The binder covered a largely helical surface on peptidase M52 from Streptosporangiaceae, where small and hydrophobic side chains lay among charged ones. The binder itself was a helical miniprotein of 63 residues.

Target sequence: MAGRTVVIGIGNDCRGDDAAGLEAVRLLAAAVPAHVTVALSRGDPAGLVETWTGAGLAVVVDAAASGAPPGTVHRYRETPAEPGPGLPARSPPTGTHSAGLAEAVGLGRVLGRLPRELVVYGIEGADFAVGAAMTPVVARATQRVAALVAGRITSRSPLSLDDPLPPV

Starting binder sequence: SFYRRLKRLLREEIERFGRNDEDDKEELKRFFKRLREVAKRYPIFTDALNEFIREAKKLFFRR

Folding the sequences together gives this model.
């Protein structure tokens, strides 16, 4: 067995485009093999570390707020031996003390609890207002990321930055 | 919650250390140093990690 695969959606359904990671993982859940773990998270670093400990591959989908055009898909890779270039900014949490994904990676590294490979998709959001619906451009990007991730996991192909986003 | 899950993970990491084992005490000091570096990098952890280190020191370095 090549090791456990985990797919984690991070976000907040109550804050517009901050739901993108959660929605991507909901969409792909029916398309991945039953042995793939699918989890939803509000971004609690300790919870993320618990979820991905022991995984051979962890794929995370989250929203980003980096100033790129809405719907832009960012991709990053982290391994225990090869730290990535840095994760995109995430919208600030409101009314919680939860930290984001970067904090989970830093904590996991110190505890020796990183997956063998961590791949992160960040979906640039447009509207993070409380109570807002996800914007159409972000919803389309979310569908594309879900299809990409589900396709690569089921084919066992390495996830690649050069892979084109599938059509909606 | 965040604070409770973090404290549980940290407690699990120190369960293997013997209170009267000098090699374990030295390893635990190195672990505290790494935790402090995490707090410098990610300030959201500062209060929880400092509290954990203070409590762990009472268990392993004070009688």
């Amino acid at each position: 067995m090549a090791g456990r695969t985990v797919v984690i959606g991070i976000g907040n359904d109550c804050r517009g485009d901050d739901a993108a990671g959660l929605e991507a993982v909901r969409l792909l859940a029916a398309a991945v093999p039953a042995h793939v773990t699918v989890a939803l998270s509000r971004g609690d670093p300790a919870g993320l570390v618990e979820t991905w400990t022991g995984a051979g591959l962890a794929v995370v989908v989250d929203a980003a707020a980096s100033g790129a055009p809405p719907g832009t898909v960012h991709r990053y890779r982290e391994t225990p031996a090869e730290p990535g270039p840095g994760l995109p900014a995430r919208s600030p949490p409101t009314g919680t003390h939860s930290a984001g994904l970067a904090e989970a990676v830093g904590l996991g590294r110190v505890l020796g609890r990183l997956p063998r490979e961590l791949v992160v998709y960040g979906i640039e959001g447009a509207d993070f207002a409380v109570g807002a619906a996800m914007t159409p451009v972000v919803a389309r990007a979310t569908q594309r990321v879900a299809a990409l991730v589900a396709g690569r996991i089921t084919s066992r192909s390495p996830l690649s930055l050069d892979d084109p986003l599938p059509p909606v | 919650s965040f604070y409770r899950r973090l404290k549980r993970l940290l407690r699990e990491e120190i369960e293997r250390f013997g209170r009267n084992d000098e090699d374990d005490k030295e390893e635990l000091k190195r672990f505290f140093k790494r935790l402090r570096e995490v707090a410098k990098r990610y300030p959201i952890f500062t209060d929880a990690l400092n509290e954990f280190i203070r409590e762990a020191k009472k268990l392993f370095f004070r009688r």

Every structure here was computed, and each gain or loss in binding reflects a model's assessment of the predicted interface, with nothing measured. Each mutant was compared with the template, the best design up to that point.

At the start, the binder's first helix lay against target residues D44 to E50 and reached across to L107, L111 and R113. Its second helix met V110 and L111, while Y42 in the following loop and the third helix covered the area around the target's E103.

The mutant combining R34H and F45V was expected to be a much weaker binder. In the second helix, R34 had only grazed the target's V110, but F45 in the third had rested on P45, E103 and L107. No reliable pose emerged. Valine may have been too small to replace the ring, although the two changes could not be separated.

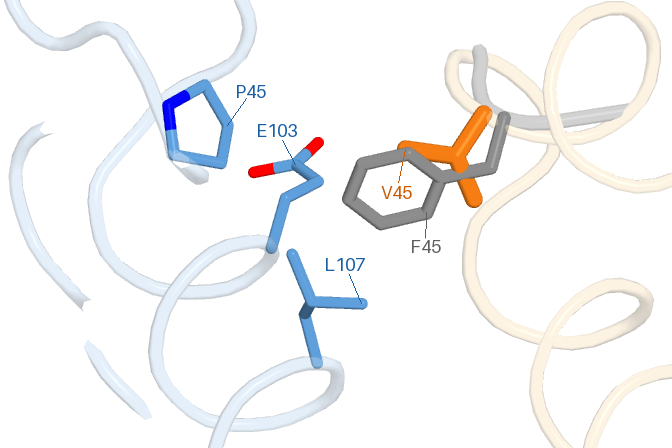
F45V laid onto the template's pose near target P45, E103 and L107, with the old side chain gray, the new one orange and target residues blue. Each close-up shows one of several predicted models, with close polar atoms joined by dashes; the text follows the consensus of the predictions, so the two can differ.

E13R, in the first helix, was predicted to improve binding. The glutamate had formed a salt bridge with the target's R113, whereas the arginine lay against L111. Its long aliphatic stem probably covered that leucine well enough to outweigh the lost charge pair. This mutant became the template.

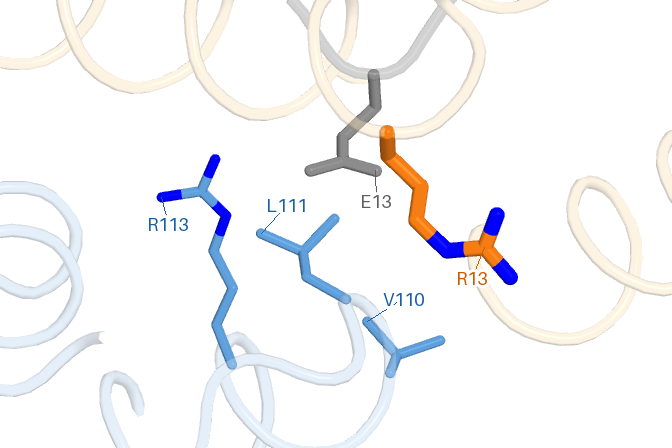
E13R beside target V110, L111 and R113.

For R5M, the predicted effect was strongly negative. This first-helix arginine had made salt bridges to the target's D44 and E50 and had lain against A46 and G47. Methionine kept much of the length without the charge, and the model could no longer place the binder with confidence.

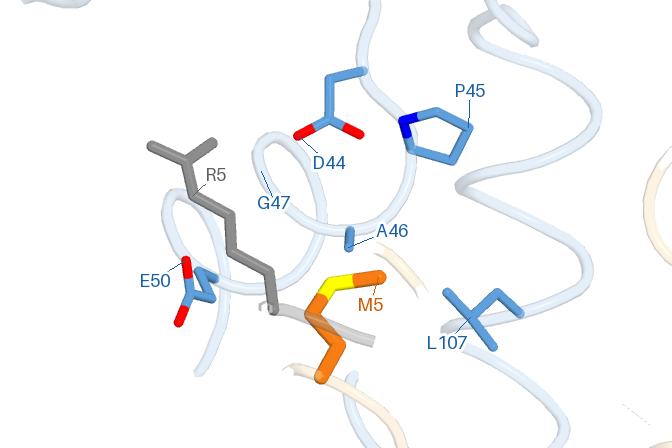
R5M laid onto the template's pose near target D44, P45, A46, G47, E50 and L107.

R5T together with K29R ranked better. Threonine touched the target's A46 and E50 without salt bridges, and the binder's F2 gained A46, while its L9 lost E50 and its I44 lost A99. Position 29, in the second helix, made no lasting contact with either side chain. The bridges were evidently dispensable, and a short polar residue may have fitted where methionine did not, though neither change was tested alone. Both entered the template.

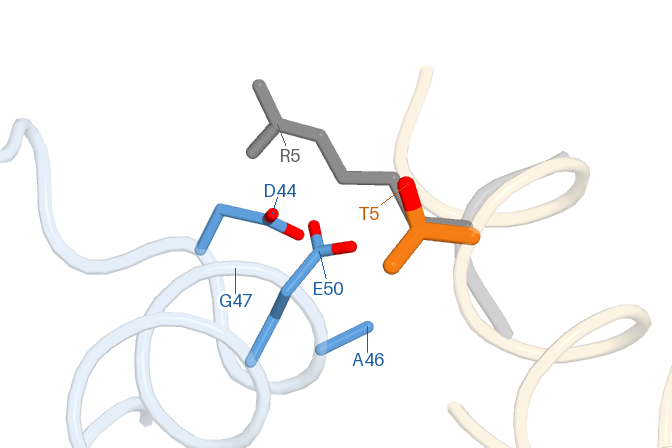
R5T with target D44, A46, G47 and E50.

Pairing R34L with I44Q was predicted to destabilize the complex severely. In the template, R34 had leaned on the target's V110, and I44 of the third helix on E103. The swaps removed a charge from one site and made the other polar. With no dependable pose, neither could be singled out.

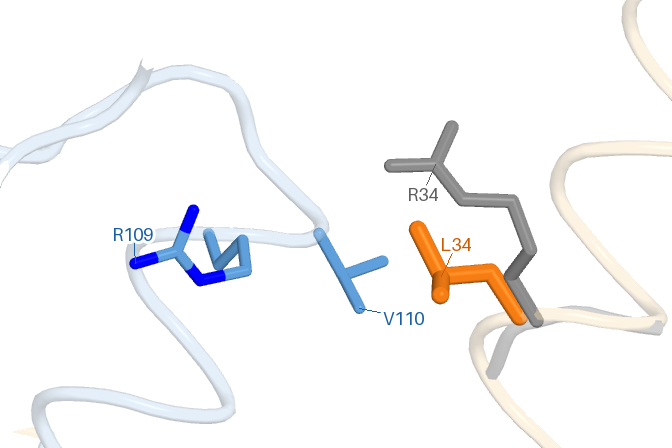
R34L laid onto the template's pose near target R109 and V110.

E22I ranked worse. Neither side chain at this second-helix position made steady contact with the target, and the binder's I44 even regained A99. The contacts did not explain the decline.

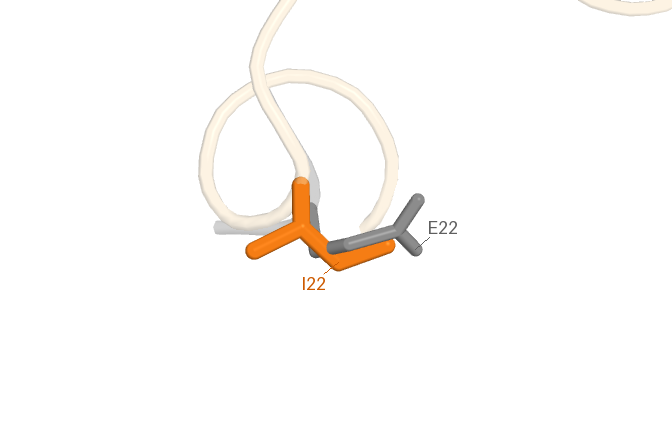
E22I, with no target residue close enough to be drawn.

R13M was predicted to impair binding greatly. Arginine had settled against the target's L111, which methionine hardly reached. Hydrophobicity alone therefore seemed insufficient here, and arginine's extra length or charged tip may have helped position it.

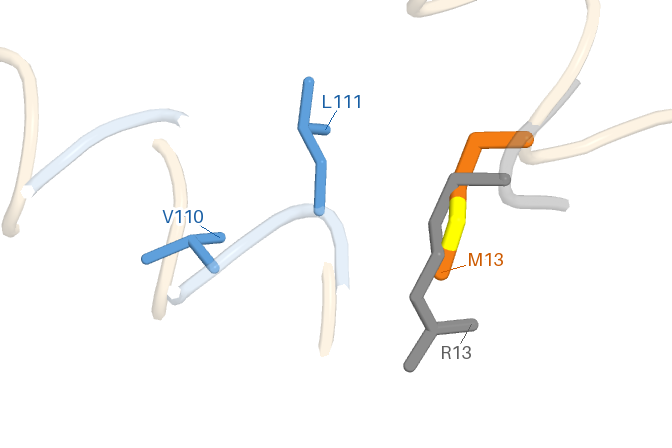
R13M next to target V110 and L111.

The L6Q mutant was expected to be a far weaker binder. L6 in the first helix had met the target's L107, leucine against leucine, and with glutamine the pose became uncertain. A polar amide was probably costly to bury in this hydrophobic spot.

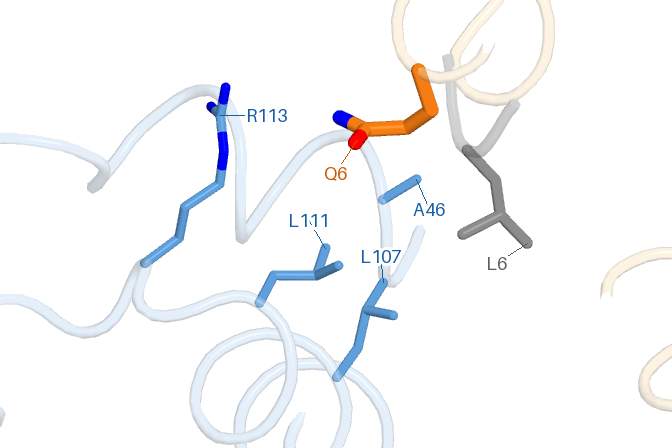
L6Q laid onto the template's pose among target A46, L107, L111 and R113.

L10Y with R41Y had a large negative predicted effect. L10 in the first helix had only brushed the target's L111, and R41 in the second had scarcely met R90. The mutant gave no trustworthy pose. Those faint contacts explained little, though a bulky ring at position 10 might have crowded the binder's own helices.

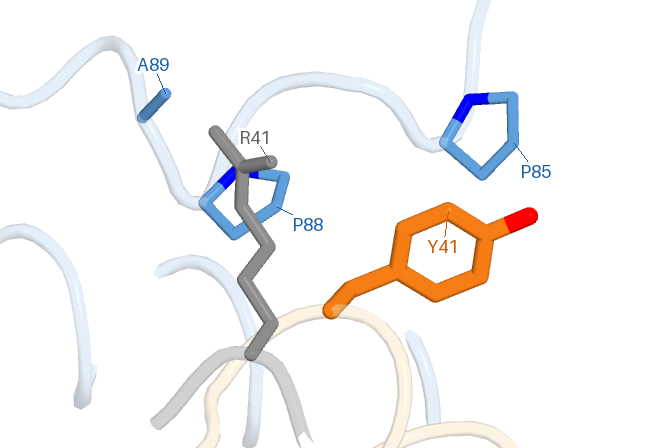
R41Y with target P85, P88 and A89.

L9F combined with F45L ranked far worse. At position 9 in the first helix, phenylalanine kept leucine's contacts with the target's V49, L111 and R113 and added A46 and E50. Elsewhere, the binder's L10 settled on L111, its Y42 hydrogen-bonded to the backbone of A102, and its T5 lost E50. L45, however, lost the ring's hold on P45, E103 and L107. As with valine, shrinking position 45 was a plausible cause, but it was again confounded by a second change.

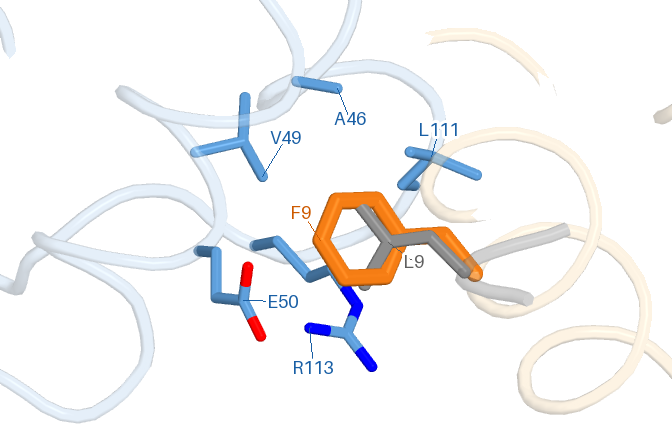
L9F among target A46, V49, E50, L111 and R113.

V38L, in the second helix, was predicted to stabilize the complex. Valine had touched only the target's V110, while leucine also reached G106 and L107. Glycine leaves a hollow on a helix surface, and the longer side chain probably filled it. The binder's T5 lost contact with E50, but the mutant became the new template.

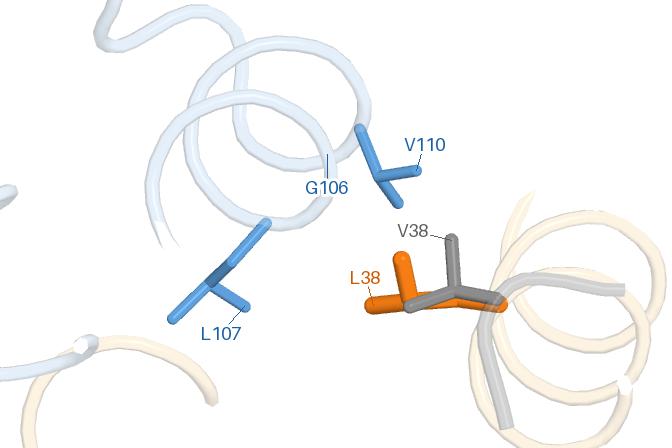
V38L against target G106, L107 and V110.

E12D with R34G was predicted to impair binding sharply. Aspartate preserved the salt bridge from the first helix to the target's R113. R34 had hydrogen-bonded to the backbone of R109 and rested on V110, whereas glycine barely met V110, and the binder's L38 lost that valine too. These losses and glycine's tendency to loosen helices offered an explanation, without excluding a cost from E12D.

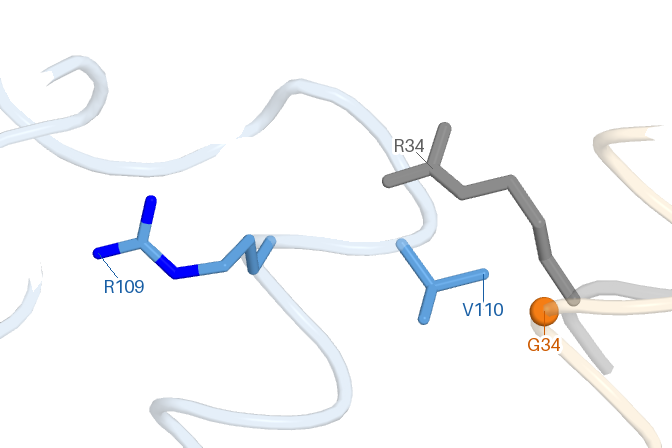
R34G near target R109 and V110.

L10T was expected to make a much weaker binder. Both side chains only skimmed the target's L111, so the contacts did not account for the drop. Leucine may have supported the binder's fold better than a small, polar, beta-branched residue could.

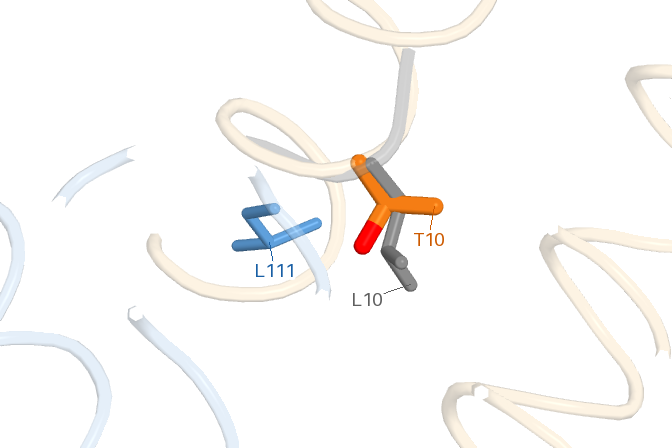
L10T beside target L111.

F2A with E12K ranked about the same as the template, which was retained. Alanine gave up the contacts of F2, at the start of the first helix, with the target's D44, P45 and A46. Lysine lost the salt bridge and hardly touched R113, while the binder's T5 regained E50. Neither the ring nor the bridge appeared essential, although opposing effects could have cancelled.

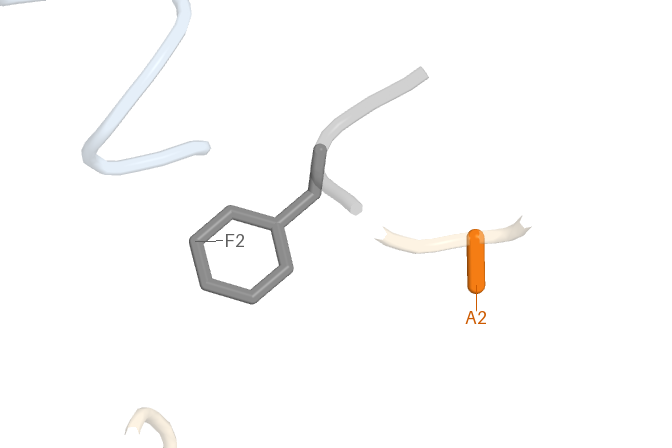
F2A, with the old binder laid onto the new pose and no target residue close enough to be drawn.

The predicted effect of L38Y was negative. Tyrosine kept the target's G106 and L107 and hydrogen-bonded to the backbone of E103, but let go of V110. In addition, the binder's F2 lost A46, its R34 lost the bond to R109, and its F45 lost L107. The ring was probably too large for a space that suited leucine.

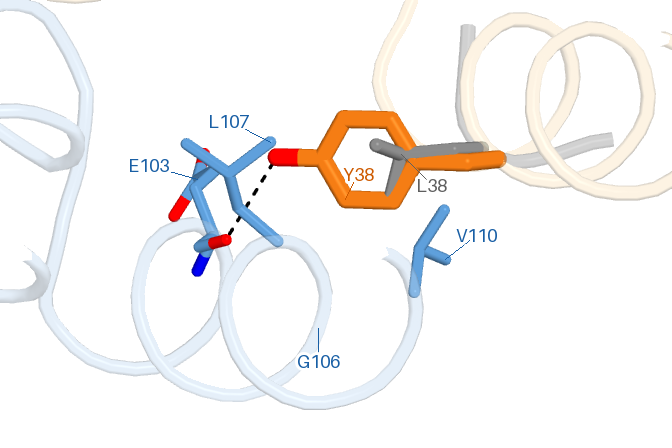
L38Y with target E103, G106, L107 and V110.

E12D alongside F32V was predicted to destabilize the complex greatly. The salt bridge to the target's R113 survived, and position 32 in the second helix had no steady target contact before or after, so the contacts left the result unexplained. Valine may have weakened the binder's core, but E12D had appeared in another poor mutant and could not be cleared.

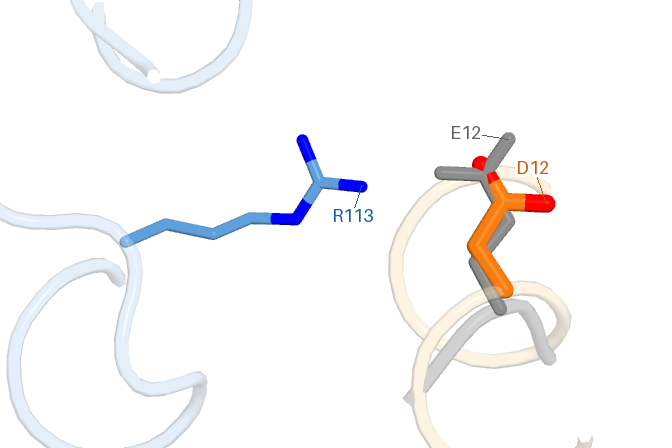
E12D facing target R113.

The best design overall was the template carrying R5T, E13R, K29R and V38L. It ranked far better than the starting binder, and its interface was predicted with confidence.

Final binder sequence: SFYRTLKRLLRERIERFGRNDEDDKEELRRFFKRLRELAKRYPIFTDALNEFIREAKKLFFRR

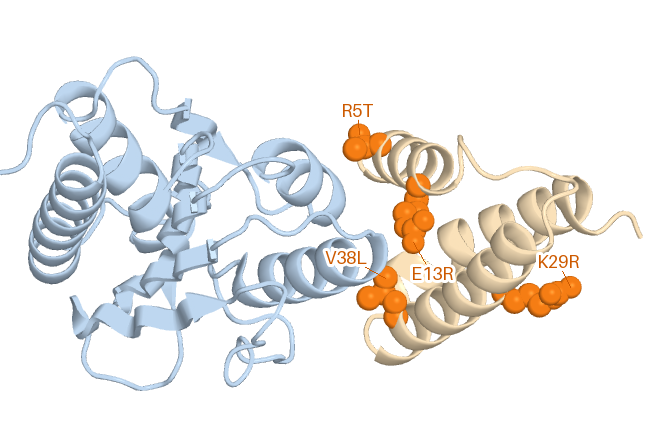
The whole final complex, with the target pale blue, the binder pale orange and side chains that differ from the start as orange spheres.

Taken together, the predictions favored close coverage of the target's G106, L107, V110 and L111. The clearest preferences in the binder were leucine at 6 against L107, arginine at 13 along L111, and leucine at 38, where valine seemed too short and tyrosine too bulky. Evidence from paired changes also supported keeping the ring of F45 over P45, E103 and L107, and R34 beside R109 and V110. The binder's L9, F31 and Y42 added further packing, and its R8 paired with E50, though none was tested alone.

The salt bridges from positions 5, 12 and 13 appeared negotiable, and threonine served at 5 in the company of K29R. The predictions argued against methionine at 5 or 13, a polar replacement for L6, and probably smaller side chains at 34 or 45. They also favored leaving L10, E22 and possibly F32 in place, even though these binder residues made little or no contact with the target.